Design review of a nanobody against a chemoreceptor zinc-binding domain-containing protein

The target was a chemoreceptor zinc-binding domain-containing protein, or possibly a single domain of it: MGLDVSHDAFNGAYSAFNRFRWFVLKSIGGSYPPHGNKELNEGYWYFGDGYSPETHKGLTEFLKHSDCDGEISPEMCKIVADELEEIMPQIEKLAETEESYGHIKGNGGYVEVTKRFIEGCRLAHERNEPLEFL

The site lay mostly on helices and loops, and the starting nanobody was: EVQLVESGGRLVRTGGSLRLSCAASGDTDRIKIIGWFRQAPGKEREVVAEIEVARNKTWHADFVKGRFTISRDNAKNTVYLQMNSLKPEDTAVYYCAAMKYDSPNPDFDHWGQGTQVTVSS

Co-folded model of the target and the binder:
């Protein structure tokens, strides 16, 4: 089994989910730090202007989430989905120049992968089920 | 700098088994993911298996599931690929690669030289 996020939200190698998180962060002007904590393979990051943990709890949950285990609560899934939809224009813009490959390319590119993740989060919320990282 | 050295590739018959090794040395403290990749002649390089080091979680591509197993010896900074039920389609150069926490991109920046696996009919 690879990383399978429940509700058909994502499928691929751990490195593919890491690239997906990185892409989303970059789309809003943020960056991953030059040095991470290996106990927190989610690391930490710098948000771009206009984004913060206080204003964007859904993006915070998505960006901090483990690439290989854990879950997102059904309530937080709605917030994640809403916030990813909010930034879809930035995601579409970055996708014009950021090349995809591997599992991201195989799943239709960054925009399609983002849409699929949003749909999985919506479904998890609608069913009152956690989104599970397996 | 991280250095990766693969070993164990050789000629085996269909149905056979082989264990590949990837010895990591140098600045290994910040390795996040170690992966096995393969590239057959005329094909694009593809990921075979990954291990997320901090959580010791493993992932295997569907085309090797049930046949190949990635594992890690923490004490020796060595990652293995146990390859069972080998098929001619598994013929390729196998590479290990590392992704570090402190890279600004989630890229595999450190690669071994590769080891040839050939599976005869």
């Amino acid at each position: 089994m690879g990383l399978d996020v429940s509700h058909d939200a994502f499928n691929g190698a751990y490195s593919a989910f890491n690239r997906f998180r990185w892409f989303v962060l970059k789309s809003i002007g943020g960056s991953y730090p030059p040095h991470g904590n290996k106990e927190l393979n989610e690391g930490y990051w710098y948000f771009g202007d206009g984004y913060s943990p206080e204003t964007h709890k859904g993006l915070t949950e998505f960006l901090k989430h483990s690439d290989c285990d854990g879950e997102i609560s059904p309530e937080m899934c709605k917030i994640v989905a809403d916030e990813l939809e909010e930034i879809m224009p930035q995601i579409e813009k970055l996708a014009e120049t950021e090349e995809s490959y591997g599992h991201i390319k195989g799943n239709g590119g960054y925009v399609e992968v983002t849409k699929r993740f949003i749909e999985g989060c919506r479904l998890a919320h609608e069913r009152n089920e956690p989104l599970e990282f397996l | 700098e991280v250095q990766l050295v693969e070993s164990g590739g050789r000629l085996v018959r269909t149905g056979g088994s082989l264990r590949l090794s990837c010895a990591a040395s140098g600045d290994t403290d910040r390795i996040k993911i170690i992966g096995w990749f393969r590239q057959a002649p005329g094909k694009e390089r593809e990921v075979v298996a990954e291990i997320e080091v901090a959580r010791n979680k493993t992932w295997h591509a569907d085309f090797v599931k049930g046949r190949f197993t990635i594992s890690r010896d923490n004490a020796k900074n060595t990652v293995y690929l146990q390859m069972n039920s080998l098929k001619p389609e598994d013929t390729a150069v196998y590479y290990c690669a590392a992704m570090k926490y402190d890279s600004p991109n989630p890229d595999f920046d450190h690669w071994g030289q590769g080891t040839q696996v050939t599976v005869s009919s």

Target residues Y14, S15, N18, R19, R21 and W22 formed the helical part of the site, while the loops contributed H35 and D67 to D69, among others. Numbering is sequential along each chain, not an antibody scheme. All structures and effects on binding were computed with a model, and none was measured.

The binder substitution I33P, in CDR1, was predicted to weaken binding greatly. I33 had rested against target Y14 and S15, and with proline the nanobody could not be placed reliably. Proline probably both reduced that packing and distorted the backbone.

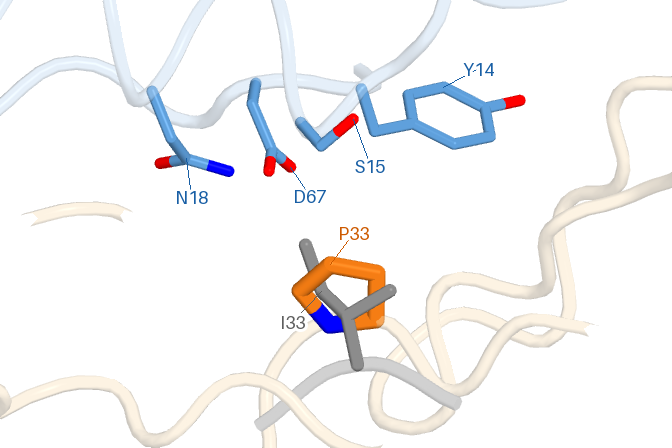
I33P is shown with the old side chain in gray, the new one in orange, and target Y14, S15, N18 and D67 in blue. Each close-up shows one of several predicted models, with close polar atoms joined by dashes; the text follows the consensus of the predictions, so the two can differ.

R30S+E52L raised computed binding and became the parent sequence. In CDR1, R30 had lain against target H35, whereas serine only grazed target K38. In CDR2, E52 had touched target Y14 and C68 while holding its negative charge near target D67. Leucine packed against all three, plausibly relieving the repulsion. Elsewhere, the backbone hydrogen bond of binder T58 moved from target Y14 to G2, and binder N105 lost its bond to target W22. This mutant alone could not separate the two substitutions.

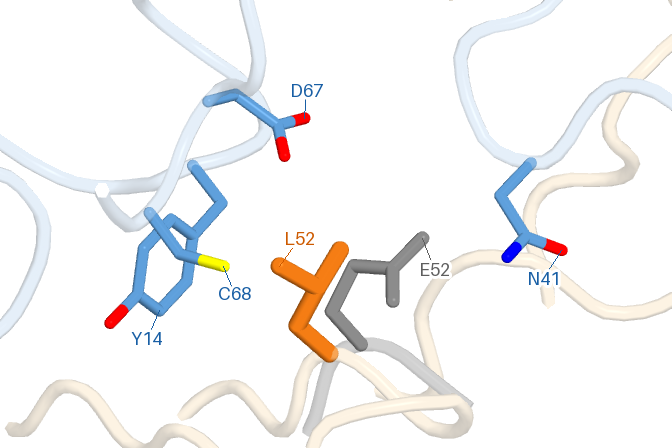
E52L is shown with target Y14, N41, D67 and C68.

P106G, in CDR3, was predicted to strengthen binding and was carried forward. Proline had packed against target N18, R19 and W22. Glycine instead made a backbone hydrogen bond to N18, and the backbone of binder N105 gained one to R19, although binder D107 lost its salt bridge with that arginine. A more flexible loop could probably bring its main chain closer to the helix.

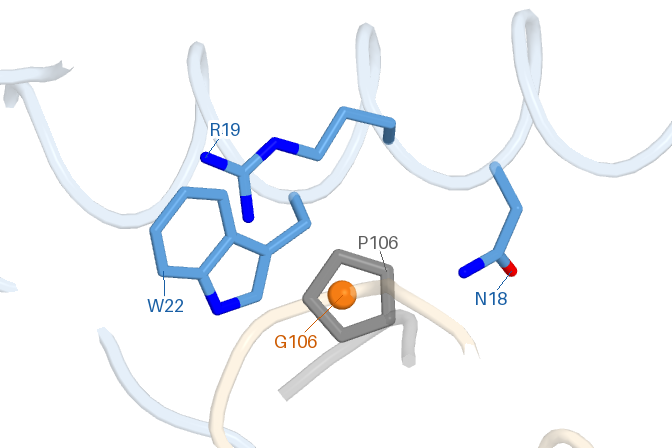
P106G is shown with target N18, R19 and W22.

M99L, also in CDR3, was superior by the score and joined the parent sequence. Both side chains contacted target S15 and N18, so the contacts did not explain the gain. The less flexible leucine may have filled the same space at a lower entropic cost.

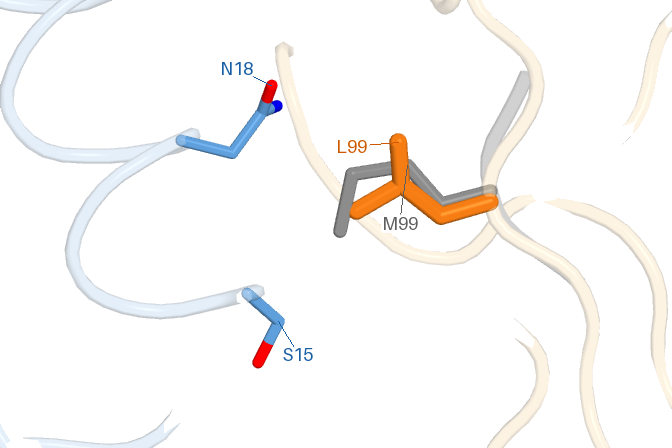
M99L is shown with target S15 and N18.

With E50G, in CDR2, computed binding went down sharply. The glutamate had hydrogen-bonded to the backbone of target Y14 and S15 and to the S15 side chain. Glycine had no side chain to accept those bonds, and the mutant had no dependable binding mode.

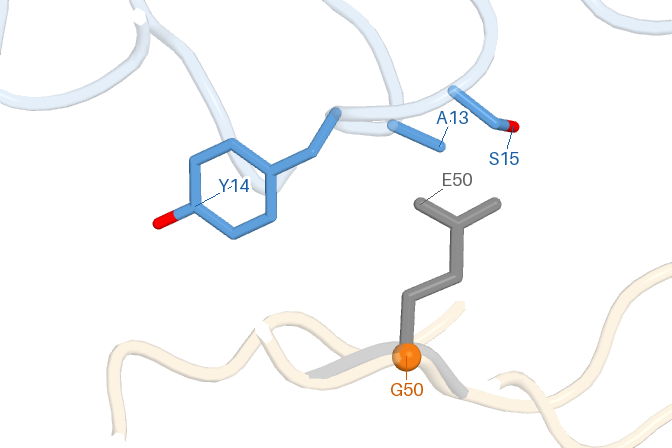
E50G is laid onto the parent's pose beside target A13, Y14 and S15.

L52E was predicted to weaken binding. The restored glutamate still touched target Y14 and C68, but sat near the acidic target residues E42 and D67. A regained salt bridge from binder R55 to E42 did not compensate. This reversion isolated position 52 and supported an uncharged side chain there, while the effect of R30S remained unknown.

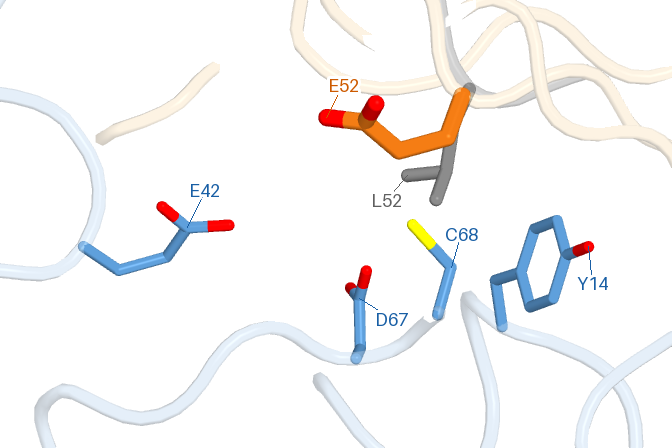
L52E is shown with target Y14, E42, D67 and C68.

E50I was far inferior by the score, and the model again found no convincing complex. Isoleucine supplied bulk but could not reproduce the hydrogen bonds to target Y14 and S15. Together with the glycine mutant, this suggested that the polar carboxylate was what mattered.

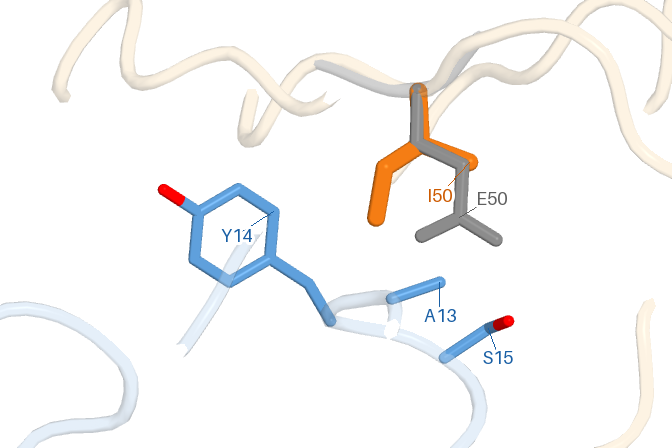
E50I is laid onto the parent's pose beside target A13, Y14 and S15.

With N105I, in CDR3, computed binding went up, and this mutant became the parent sequence. Both residues made the same backbone hydrogen bond to target R19, so no change in contacts accounted for the result. The β-branched isoleucine may have steadied the loop.

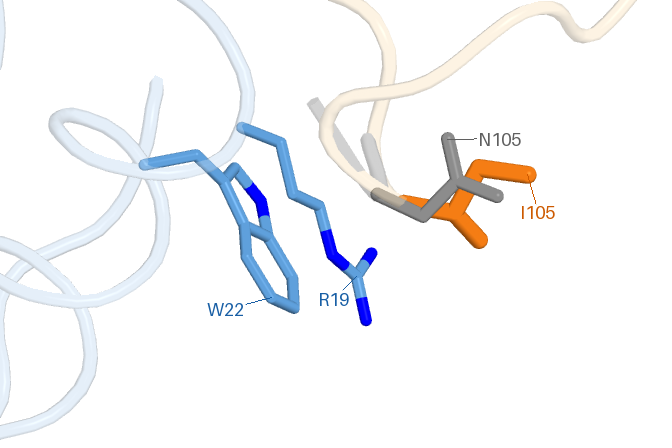
N105I is shown with target R19 and W22.

G106P was predicted to weaken binding severely. Proline lay against target R19 and W22, but the backbone bonds from binder 106 to target N18 and binder I105 to R19 disappeared. Binder E50 and L99 also lost packing against target S15 and N18, respectively. A restored salt bridge from binder D107 to R19 and a backbone bond from binder T58 to target M1 were apparently poor compensation.

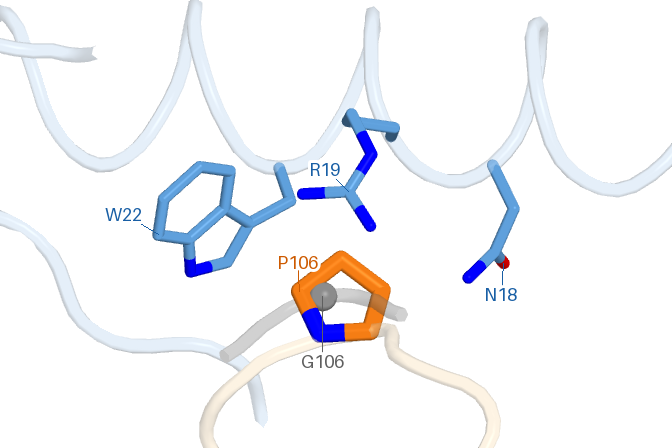
G106P is shown with target N18, R19 and W22.

D102F, in CDR3, lowered computed binding greatly. Aspartate had rested on target H35 and hydrogen-bonded to its backbone. Phenylalanine instead lay against target S66, D67 and C68, with a backbone bond to target R21. The nanobody shifted and binder L52 lost contact with D67, suggesting that the ring found a new surface at the expense of the existing fit.

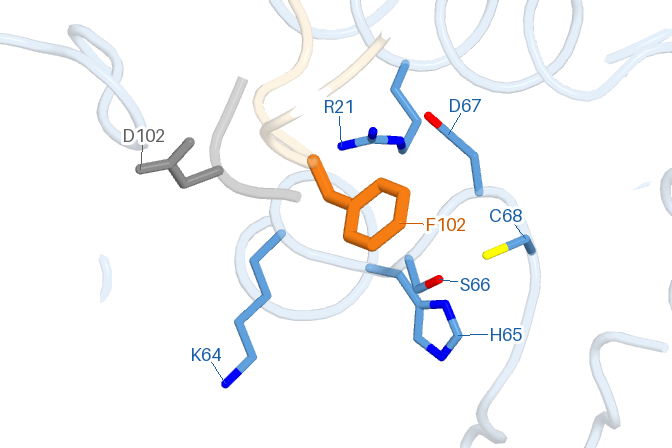
D102F is shown with target R21, K64, H65, S66, D67 and C68, with the old binder laid onto the new pose.

D102V was much inferior by the score. Valine touched target Y32 and P33 in place of H35. Since both hydrophobic replacements made other contacts and still fared badly, the polar bond to the H35 backbone was probably the valuable feature.

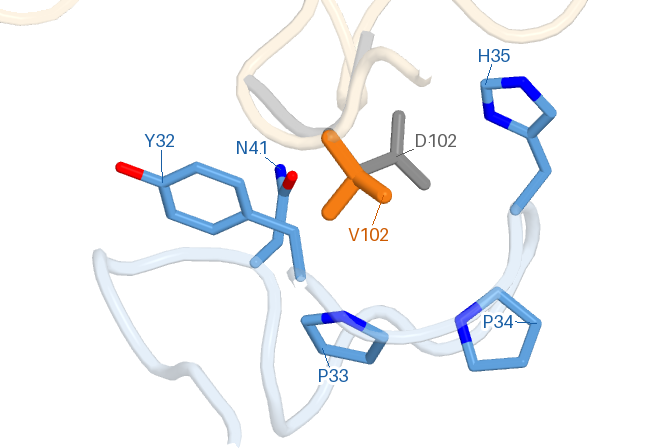
D102V is shown with target Y32, P33, P34, H35 and N41.

L99S was predicted to weaken binding substantially. Leucine had covered target S15 and N18, whereas serine held no consistent contact. As the nanobody moved, binder K32 lost its hydrogen bond to N18, and binder I33 and E50 no longer packed against S15, although binder P104 and I105 reached target Y32 and W22, respectively. Hydrophobic bulk at 99 seemed to support the surrounding interface.

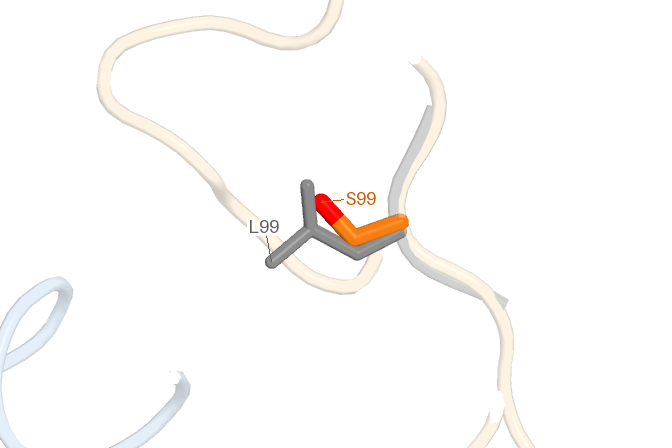
L99S is shown with the old binder laid onto the new pose and no target residue near enough to draw.

With G106A, computed binding fell steeply. Alanine touched target W22 but lacked glycine's backbone bond to target N18, and binder P104 lost its backbone bond to W22. Taken with the proline results, this implied that the loop needed either glycine's small size or its unusual backbone angles.

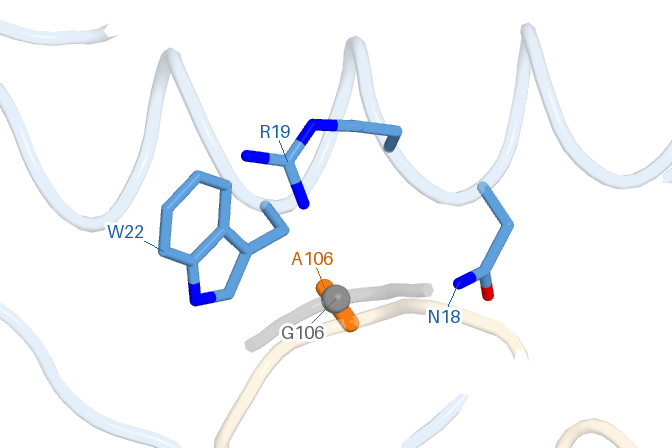
G106A is shown with target N18, R19 and W22.

D107I, in CDR3, was far inferior by the score. In the parent sequence, the aspartate had packed against and hydrogen-bonded to the target's Y101. Isoleucine could not supply that bond, which may be why the nanobody's placement became uncertain.

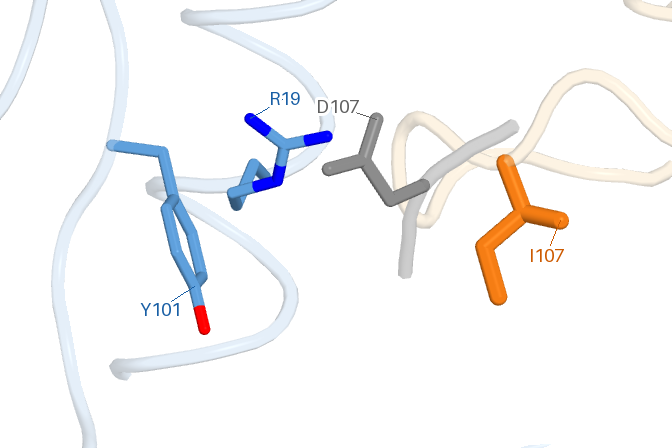
D107I is shown with target R19 and Y101.

K32Y+Y101R, in the binder's CDR1 and CDR3, was predicted to weaken binding greatly. K32 had made a hydrogen bond to target N18 and a salt bridge with target D67, despite lying near the positive target R21. Tyrosine touched N18 and D67 and hydrogen-bonded to the latter, but offered no charge pairing. The binder's Y101 had only brushed target Y32, and arginine there met target Y44. The lost salt bridge was a plausible cause, but neither substitution was tested alone.

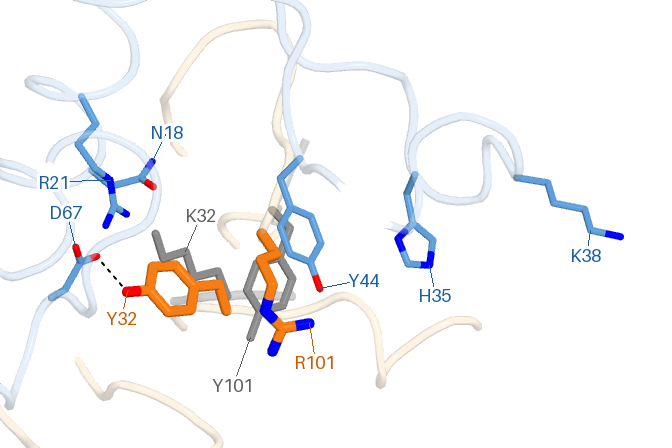
K32Y+Y101R is shown with target N18, R21, H35, K38, Y44 and D67.

For D107T+F108Y, computed binding went far down. Threonine lost the hydrogen bond to target Y101 and only skimmed target N18 and R19, while tyrosine at binder 108 lay on target S15 as phenylalanine had. The resemblance to D107I pointed toward position 107, although the added hydroxyl at 108 could also have contributed.

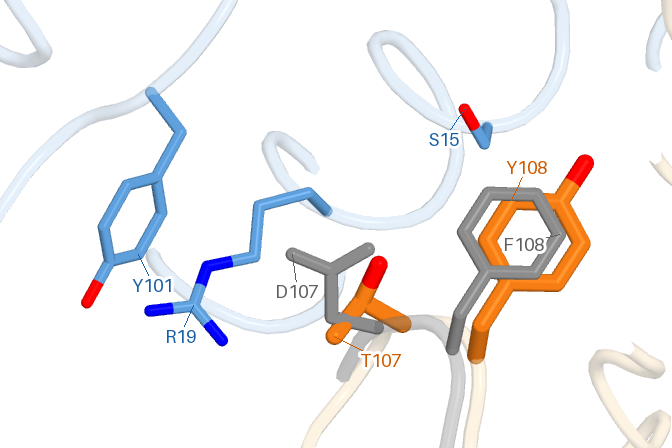
D107T+F108Y is shown with target S15, R19 and Y101.

I105W was predicted to weaken binding severely. The backbone bond to target R19 was lost, and the indole made only marginal contact with target W22. Asparagine and isoleucine had both allowed that bond, so tryptophan was probably too large for this loop arrangement.

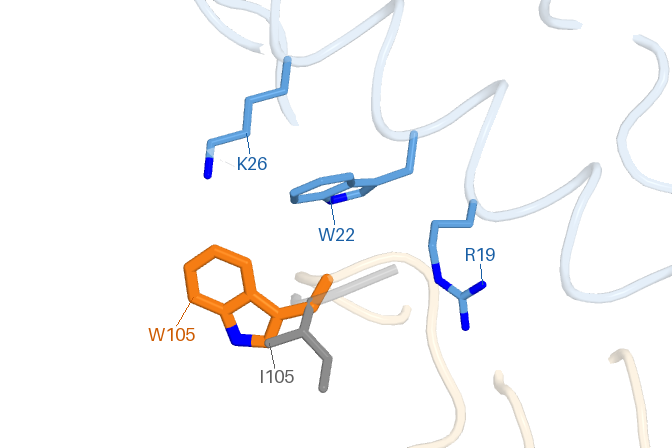
I105W is shown with target R19, W22 and K26.

The best design overall carried R30S+E52L+M99L+N105I+P106G. It was far superior to the start by the score, with a confidently predicted interface. Its sequence was: EVQLVESGGRLVRTGGSLRLSCAASGDTDSIKIIGWFRQAPGKEREVVAEILVARNKTWHADFVKGRFTISRDNAKNTVYLQMNSLKPEDTAVYYCAALKYDSPIGDFDHWGQGTQVTVSS

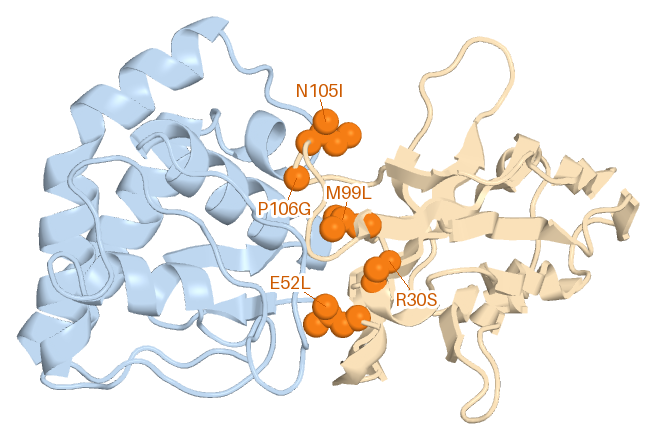
The final complex is shown with the target in pale blue, the binder in pale orange, and side chains that differ from the start as orange spheres.

The predictions favored a binder anchored around target Y14 and S15, with binder E50 supplying hydrogen bonds and the hydrophobic I33, W59, L99 and F108 packing nearby. Beside the target's acidic D67 to D69 loop, they preferred leucine at binder 52, with the positive K32 and R55 forming salt bridges. In CDR3 they favored isoleucine at 105 and glycine at 106, in a loop whose backbone bonded to target N18, R19 and W22, flanked by aspartates at 102 and 107 that reached target H35 and Y101. They disfavored proline at binder 33, negative charge at 52, a small polar residue at 99, a very bulky one at 105, even a methyl group at 106, and nonpolar replacements for the carboxylates at 50, 102 and 107.